# Designing a Minibinder Against a CENP-V/GFA Domain Protein

The target was a CENP-V/GFA domain-containing protein from Gammaproteobacteria.

Target sequence: MTIACTCPCGHTTIAFSGEPVLRVHCHCRICQKVYDADYADFVMLSARQIARPQASDIRYAKHRPPPAVRRGTCPNCEHPVVAWMPLAPFLGLAFVPTANLPAGVKLPEPALHSFYHRRVKHVQDDVPKVAGYWASQWAVVRRFFTAWWLRGSRRG

Starting binder, 83 residues: QYKKKYTKKKKKKYEKMEKLFYLLQFLMFYLMDLQRRLRRMLRNGSSSEEDIERVIRQIRATLAMMAYAEEEMAKIDKDLDID

Predicted complex (target, then binder):
């Protein structure tokens, strides 16, 4: 059960196993720039779900608001393909643009709008909205692990 | 120029926020382990009522510590939000 996520130009492919854990609409300025949009739409996974990509297929840059996120783009088309946030003690998070997922992948509903104090404009929906740098990061991490835990309960 | 927006005072607050973030992550994983343990004790049925109550108390204490850390984070986050 491996899902291949491809950048728009077809050059870079990221593969992951299992299902996306959480979907987030992030309004931070870095996401706005990287996704070239009012906000980024991405899914989150455990880093362990991602097959190790070849280093030459991804160009990485660090954007240095805390926490440090390693953002990977396609070296050919420059579109985002994956981002990583290391977490103590044993598990990191991965971010994959929703647009790179193949058709037919079942997507969760967005869990929250993070970094909403940076929004370009208000989004009219029932999705929770979180303001503040650290509050947004914690809300995302907390909701990720809540969803991840519930997946384990469903299987078992 | 852009990199000089952080004073020594703001750097100290960022370091505290990082520590709070790590504390919350640890407490989250600890809580998940406690909840897993409680589910096994209830399913198995071989655990005493005292042991079950002890785990419930540990869960409550962990949630209280998380709530406290979240409140501290929210206060400092407000202080850092100049924009």
């Amino acid at each position: 059960m491996t899902i291949a996520c491809t950048c728009p130009c077809g050059h870079t492919t990221i593969a992951f196993s299992g299902e996306p854990v959480l979907r987030v609409h992030c309004h931070c300025r870095i996401c706005q720039k990287v996704y070239d949009a009012d906000y980024a739409d991405f899914v989150m996974l455990s880093a362990r779900q991602i097959a190790r990509p070849q280093a030459s297929d991804i160009r990485y840059a660090k954007h240095r608001p805390p926490p440090a996120v390693r953002r990977g783009t396609c070296p050919n088309c420059e579109h985002p393909v994956v981002a990583w946030m290391p977490l103590a003690p044993f598990l990191g998070l991965a971010f994959v643009p929703t647009a790179n997922l193949p058709a037919g992948v079942k997507l969760p509903e967005p869990a929250l709008h993070s970094f909403y104090h940076r929004r370009v404009k208000h989004v009219q929906d029932d999705v929770p909205k979180v303001a503040g740098y650290w509050a947004s990061q914690w809300a995302v991490v907390r909701r990720f692990f809540t969803a991840w835990w519930l997946r384990g309960s469903r299987r078992g | 120029q852009y990199k000089k927006k952080y004073t020594k005072k703001k750097k100290k607050k960022y370091e505290k926020m990082e520590k709070l973030f790590y504390l919350l992550q640890f407490l989250m994983f600890y809580l998940m382990d406690l909840q897993r343990r409680l589910r096994r004790m209830l399913r198995n049925g071989s655990s005493s009522e005292e042991d079950i109550e002890r785990v419930i108390r540990q869960i409550r204490a962990t949630l209280a510590m998380m709530a406290y850390a979240e409140e501290e984070m929210a206060k400092i986050d407000k202080d850092l939000d100049i924009d």

The site centered on a helical stretch of the target rich in aromatic residues, including W134, W138, F145 and W149. The binder lay against it with two helices. Every change in binding described here came from a computed assessment of a predicted structure; neither structures nor outcomes were measured. Each trial altered the working design, meaning the best one so far.

## 1. E to A at position 70

In the binder's second helix, E70 lay against target W138 and hydrogen-bonded to it. Alanine was predicted to destabilize the complex, and E70 stayed. The variant could not be placed reliably on the target. Alanine cannot accept a hydrogen bond from the indole NH and offers less surface, so either loss may have mattered.

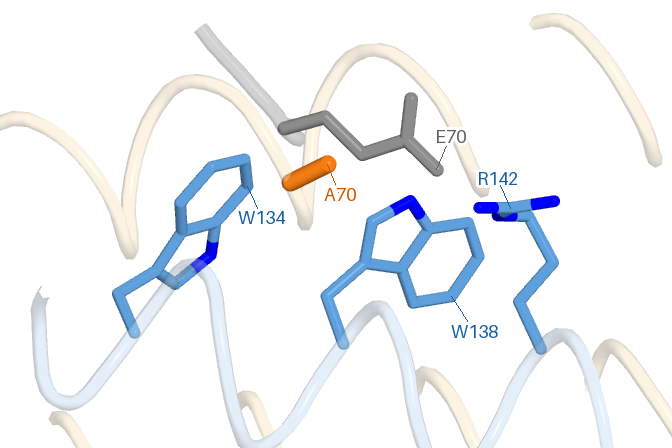
E to A at position 70 near target W134, W138 and R142, with the old side chain gray, the new one orange and target residues blue. These views use one predicted model apiece and draw its polar contacts as dashes; only those that persist from model to model count as bonds in the text.

## 2. Y to T at position 14 and L to A at position 24

In the first helix, Y14 touched target W134, and L24 touched target W138. The double mutant was a poorer predicted binder and was discarded. Its modelled position was uncertain. Smaller side chains probably covered the tryptophans less well, though neither mutation could be blamed individually.

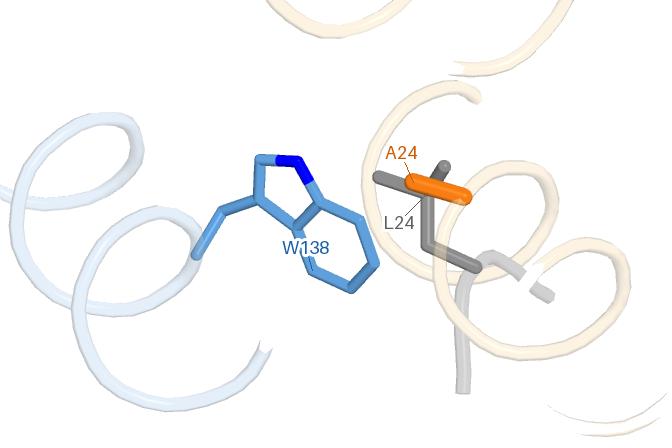
L to A at position 24, beside target W138.

## 3. F to I at position 29

F29, in the first helix, rested against target F90 and F145. Isoleucine came out about level in the prediction and was not adopted. It made no consistent target contact, suggesting that the ring's packing contributed little at this stage.

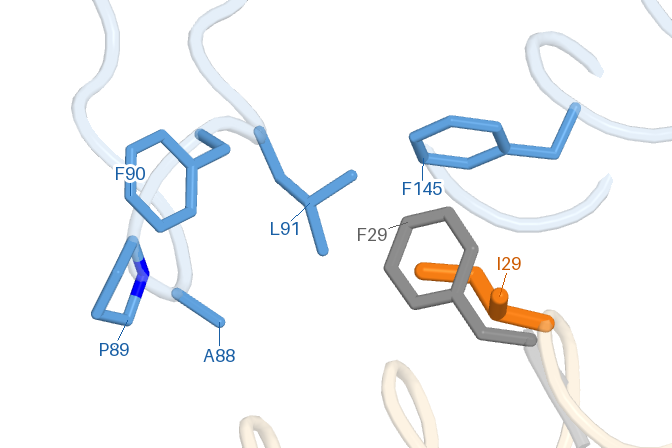
F to I at position 29, with target F90, L91 and F145.

## 4. M to G at position 17 and M to H at position 28

Both methionines sat in the first helix, M17 against target W134 and M28 against target W138 and F145. The pair came out far ahead in the prediction and became the working design.

G17 only grazed W134, while H28 met target W138 and R142. Binder Y14 gained target Y133, whereas binder R39 and M66 lost their packing against W149 and W138, respectively. Glycine may have made room for W134, and a polar imidazole may have suited a spot between an indole and an arginine. The two contributions were not separated.

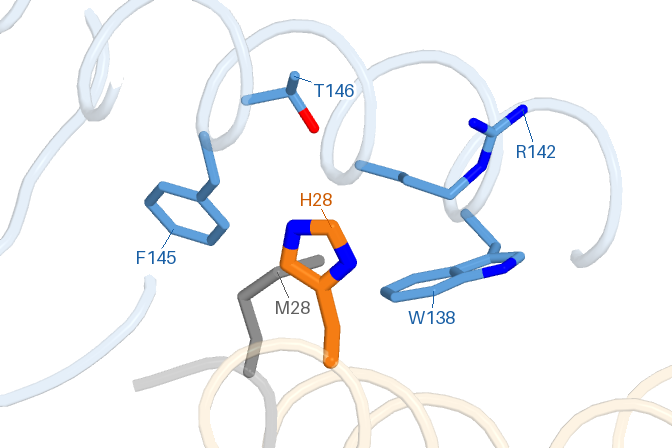
M to H at position 28, among target W138, R142, F145 and T146.

## 5. Y to R at position 14 and E to L at position 18

Y14 now touched target P66, Y133 and W134, and E18, one turn along, touched W134. This variant underperformed in silico and was dropped. R14 scarcely reached W134, although L18 met P66 and W134 and binder F29 gained target L91. Losing tyrosine's flat ring against proline and aromatic neighbors was a plausible cause.

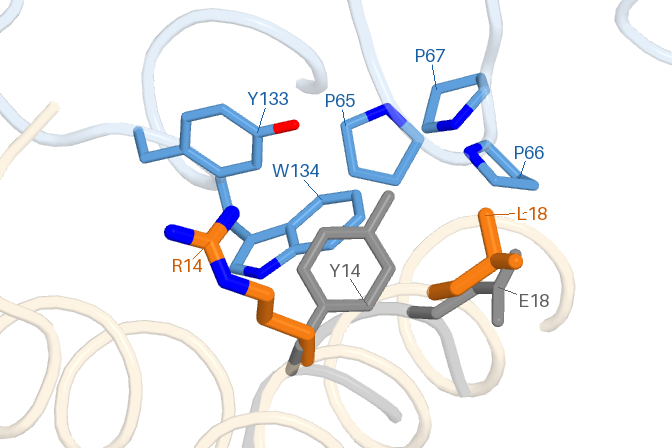
Y to R at position 14 and E to L at position 18, near target P66, Y133 and W134.

## 6. L to M at position 24

L24 leaned on target W138. Methionine came out behind in the prediction, so leucine remained. M24 still touched W138, and binder M73 and D83 gained packing against target W138 and R29, respectively. These contacts did not explain the decline; perhaps the more flexible side chain fitted less snugly.

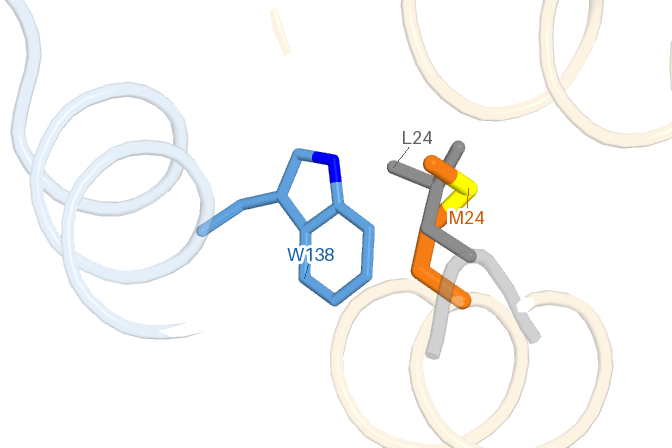
L to M at position 24, beside target W138.

## 7. M to V at position 32 and I to L at position 82

M32, in the first helix, touched target W149. I82, in the terminal loop, contacted target P65 and Y133, with a backbone hydrogen bond to R118. Predicted binding hardly changed, and neither mutation was kept. V32 retained W149, L82 had no lasting contact, and binder H28 gained target F145. The tail's contacts may have been dispensable, or their loss offset.

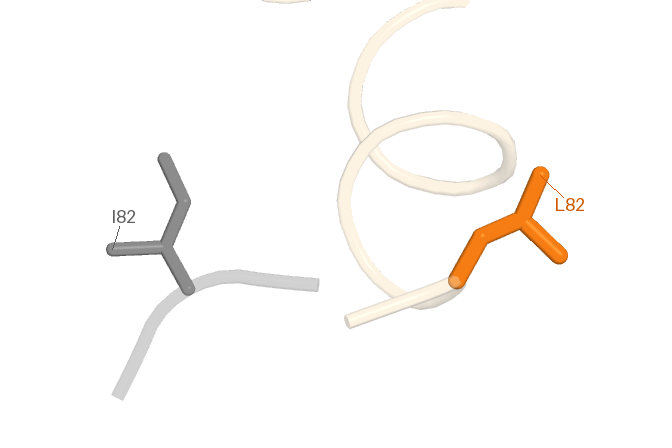
I to L at position 82, with the old binder overlaid on the new pose and no target residue close enough to draw.

## 8. E to Y at position 18

E18 lay against target W134. Tyrosine performed about equally in silico, and the working design stood. Y18 reached target P66 as well as W134, so added contact here apparently brought little benefit.

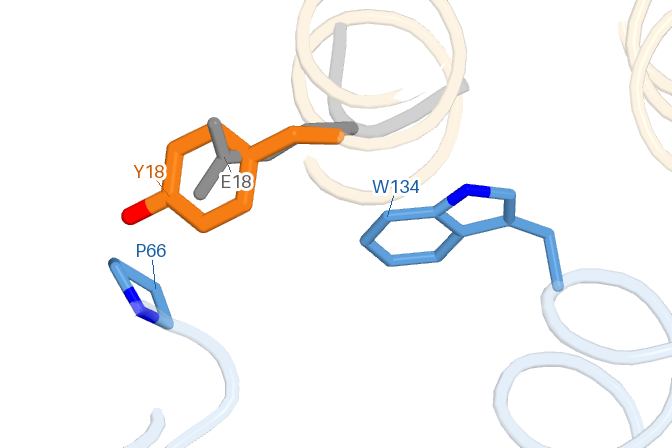
E to Y at position 18, with target P66 and W134.

## 9. Y to D at position 6

Y6 sat in a loop with no regular partner on the target. Aspartate left predicted binding essentially unchanged and was not retained. D6 also lacked a partner, which probably explained why such different chemistry was tolerated.

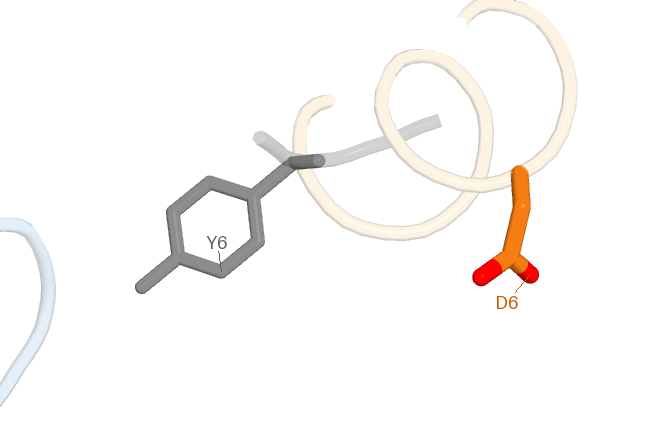
Y to D at position 6, with the old binder overlaid on the new pose and no target residue within drawing range.

## 10. M to H at position 73

M73, in the second helix, contacted target W134. Histidine was predicted to stabilize the complex and entered the working design. H73 kept the same partner, while binder Y14 shifted from target P66 to P67 and binder D83 gained target C28 and R29. A rigid imidazole may have fitted the indole better than a flexible methionine did.

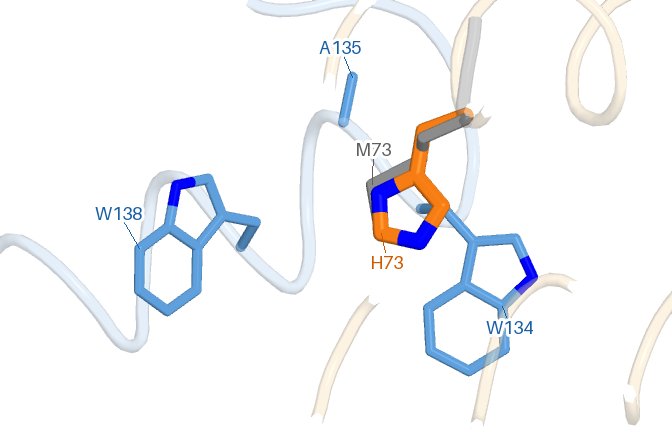
M to H at position 73, near target W134, A135 and W138.

## 11. E to L at position 18

E18 still touched target W134, and this time leucine was tested alone. The prediction was roughly a tie, so E18 stayed. L18 added target P66, and binder Y14 formed hydrogen bonds to the target backbone at P65 and P66. This pointed to arginine as the likely liability in trial 5, although the working design had since changed.

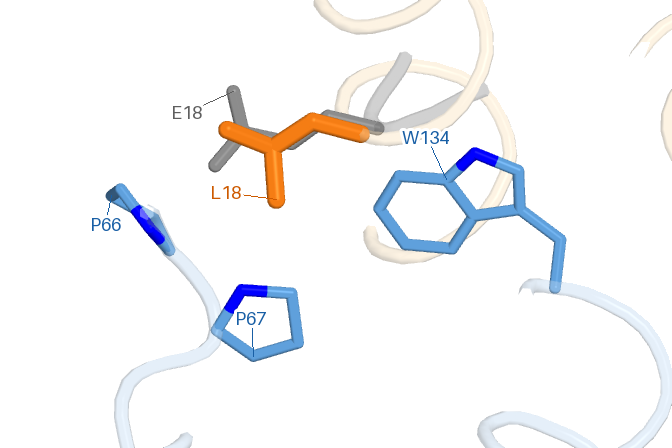
E to L at position 18, with target P66, P67 and W134.

## 12. Q to I at position 25 and M to L at position 32

Along the first helix, Q25 touched target F145 and M32 touched target W149. The variant was a better predicted binder, and both mutations were carried forward.

I25 nestled among target L87, V141 and F145, while L32 stayed on W149. Binder Y22 gained a hydrogen bond to the backbone of L87, and binder F21 reached target P67. Replacing a polar amide with a branched hydrocarbon plausibly suited this greasy patch, but neither mutation was tested alone.

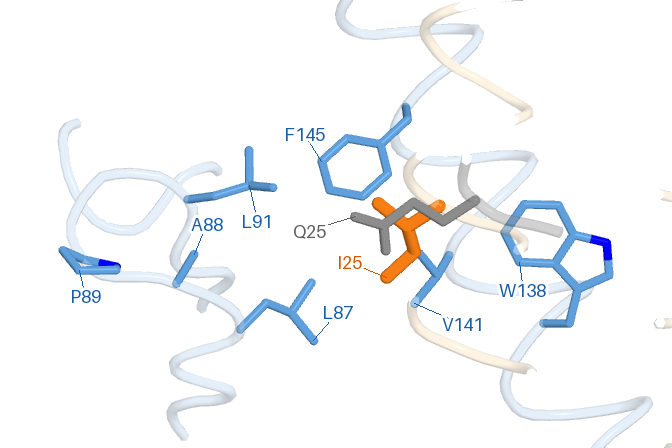
Q to I at position 25, among target L87, V141 and F145.

## 13. D to N at position 81

D81, at the end of the second helix, hydrogen-bonded to target H117. Asparagine made little difference in silico and was set aside. N81 held no persistent contact, suggesting that this peripheral bond counted for little.

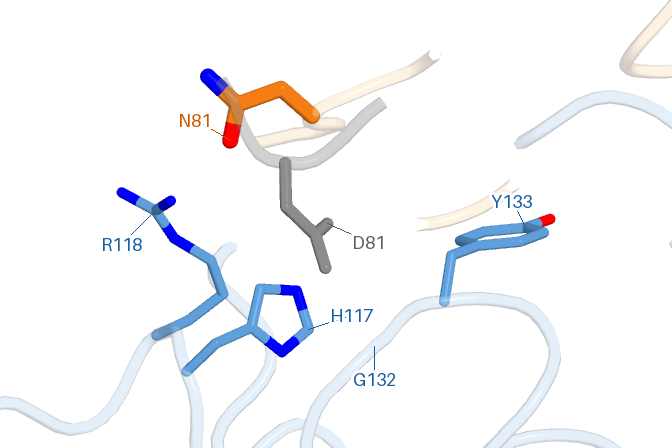
D to N at position 81, near target H117, R118 and Y133.

## 14. L to Y at position 32

L32 rested on target W149. With tyrosine, the design was a comparable predicted binder, and leucine stayed. Y32 still met W149, as binder H28 now did, but the Y22 hydrogen bond disappeared, and binder I25 and F29 lost target F145 and W148, respectively. Gains and losses may have cancelled.

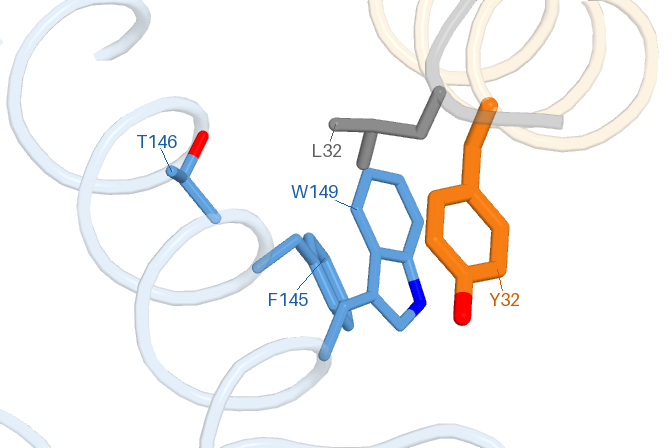
L to Y at position 32, with target F145, T146 and W149.

## 15. E to S at position 18 and D to N at position 33

E18 now contacted target P66 and W134, while D33, farther along the first helix, just brushed target W149. The pair finished about even in the prediction and was not taken up. S18 kept only W134, N33 settled against W149, and the binder's Y22 hydrogen bond was lost. Position 18 again seemed tolerant of different sizes and polarities.

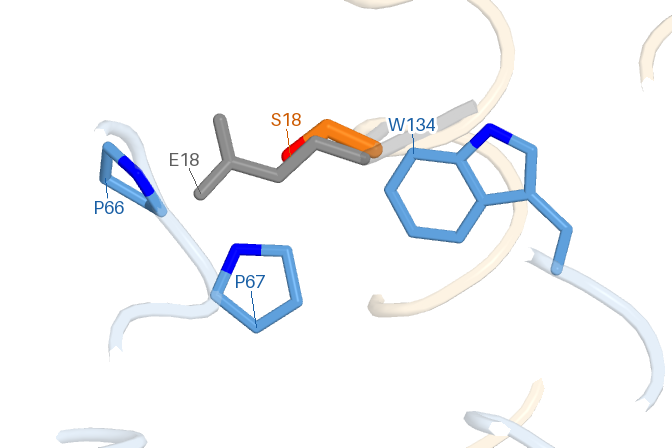
E to S at position 18, beside target P66, P67 and W134.

## 16. F to M at position 21 and F to N at position 29

In the first helix, F21 was surrounded by target P67, L87, W134, Q137, W138 and V141, and F29 met target F145, W148 and W149. The mutations were predicted to destabilize the complex and were rejected.

M21 kept only W134, Q137 and W138, and N29 made glancing contact with F145 and W149. Lost aromatic packing was the likely cause. Trial 3 hinted that F21 mattered more, but F29 had different neighbors then, and isoleucine is nonpolar, unlike asparagine.

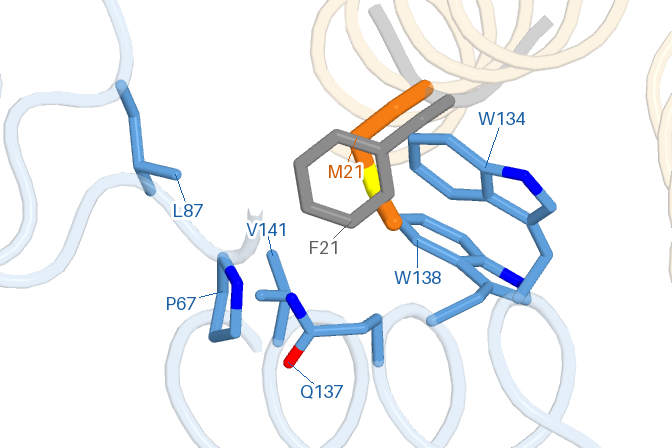
F to M at position 21, among target P67, L87, W134, Q137, W138 and V141.

## The final design and what the target wants

The best design came from trial 12. It carried G17, I25, H28, L32 and H73, far outperformed the start in silico, and had a confidently predicted interface.

Final sequence: QYKKKYTKKKKKKYEKGEKLFYLLIFLHFYLLDLQRRLRRMLRNGSSSEEDIERVIRQIRATLAMMAYAEEEHAKIDKDLDID

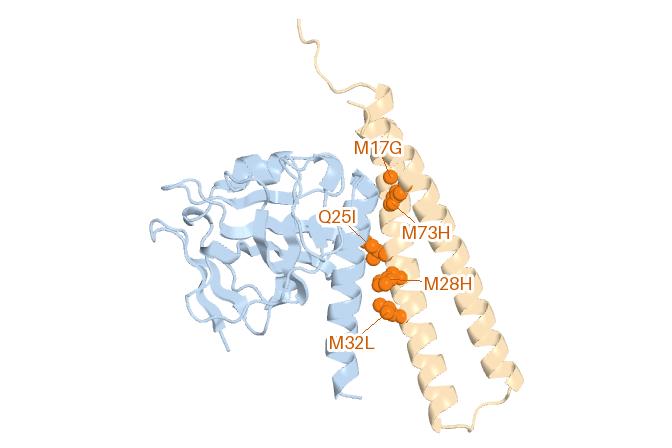
The final complex, with the target pale blue, the binder pale orange and side chains that differ from the start as orange spheres.

The predictions favored a largely hydrophobic first helix along the target's aromatic stretch: a ring at binder position 21 between W134 and W138, leucine at 24 against W138, a branched nonpolar residue at 25 against L87, V141 and F145, and probably tyrosine at 14 beside P66 and Y133. Glycine at 17 and histidine at 28 were favored as a pair, with H28 ultimately hydrogen-bonding to target T146 and the backbone of R142.

On the second helix, they favored glutamate at 70 for target W138 and histidine at 73 for target W134. Binder D77 hydrogen-bonded to the target backbone at Y133, W134 and A135 in both the starting and final designs, although its importance was never tested.

Binder positions 6, 18, 32, 33, 81 and 82 appeared tolerant of the substitutions tried. The predictions argued against trimming E70 or replacing L24, and, on evidence from paired mutations, against removing the ring at 14 or giving up both phenylalanines at 21 and 29.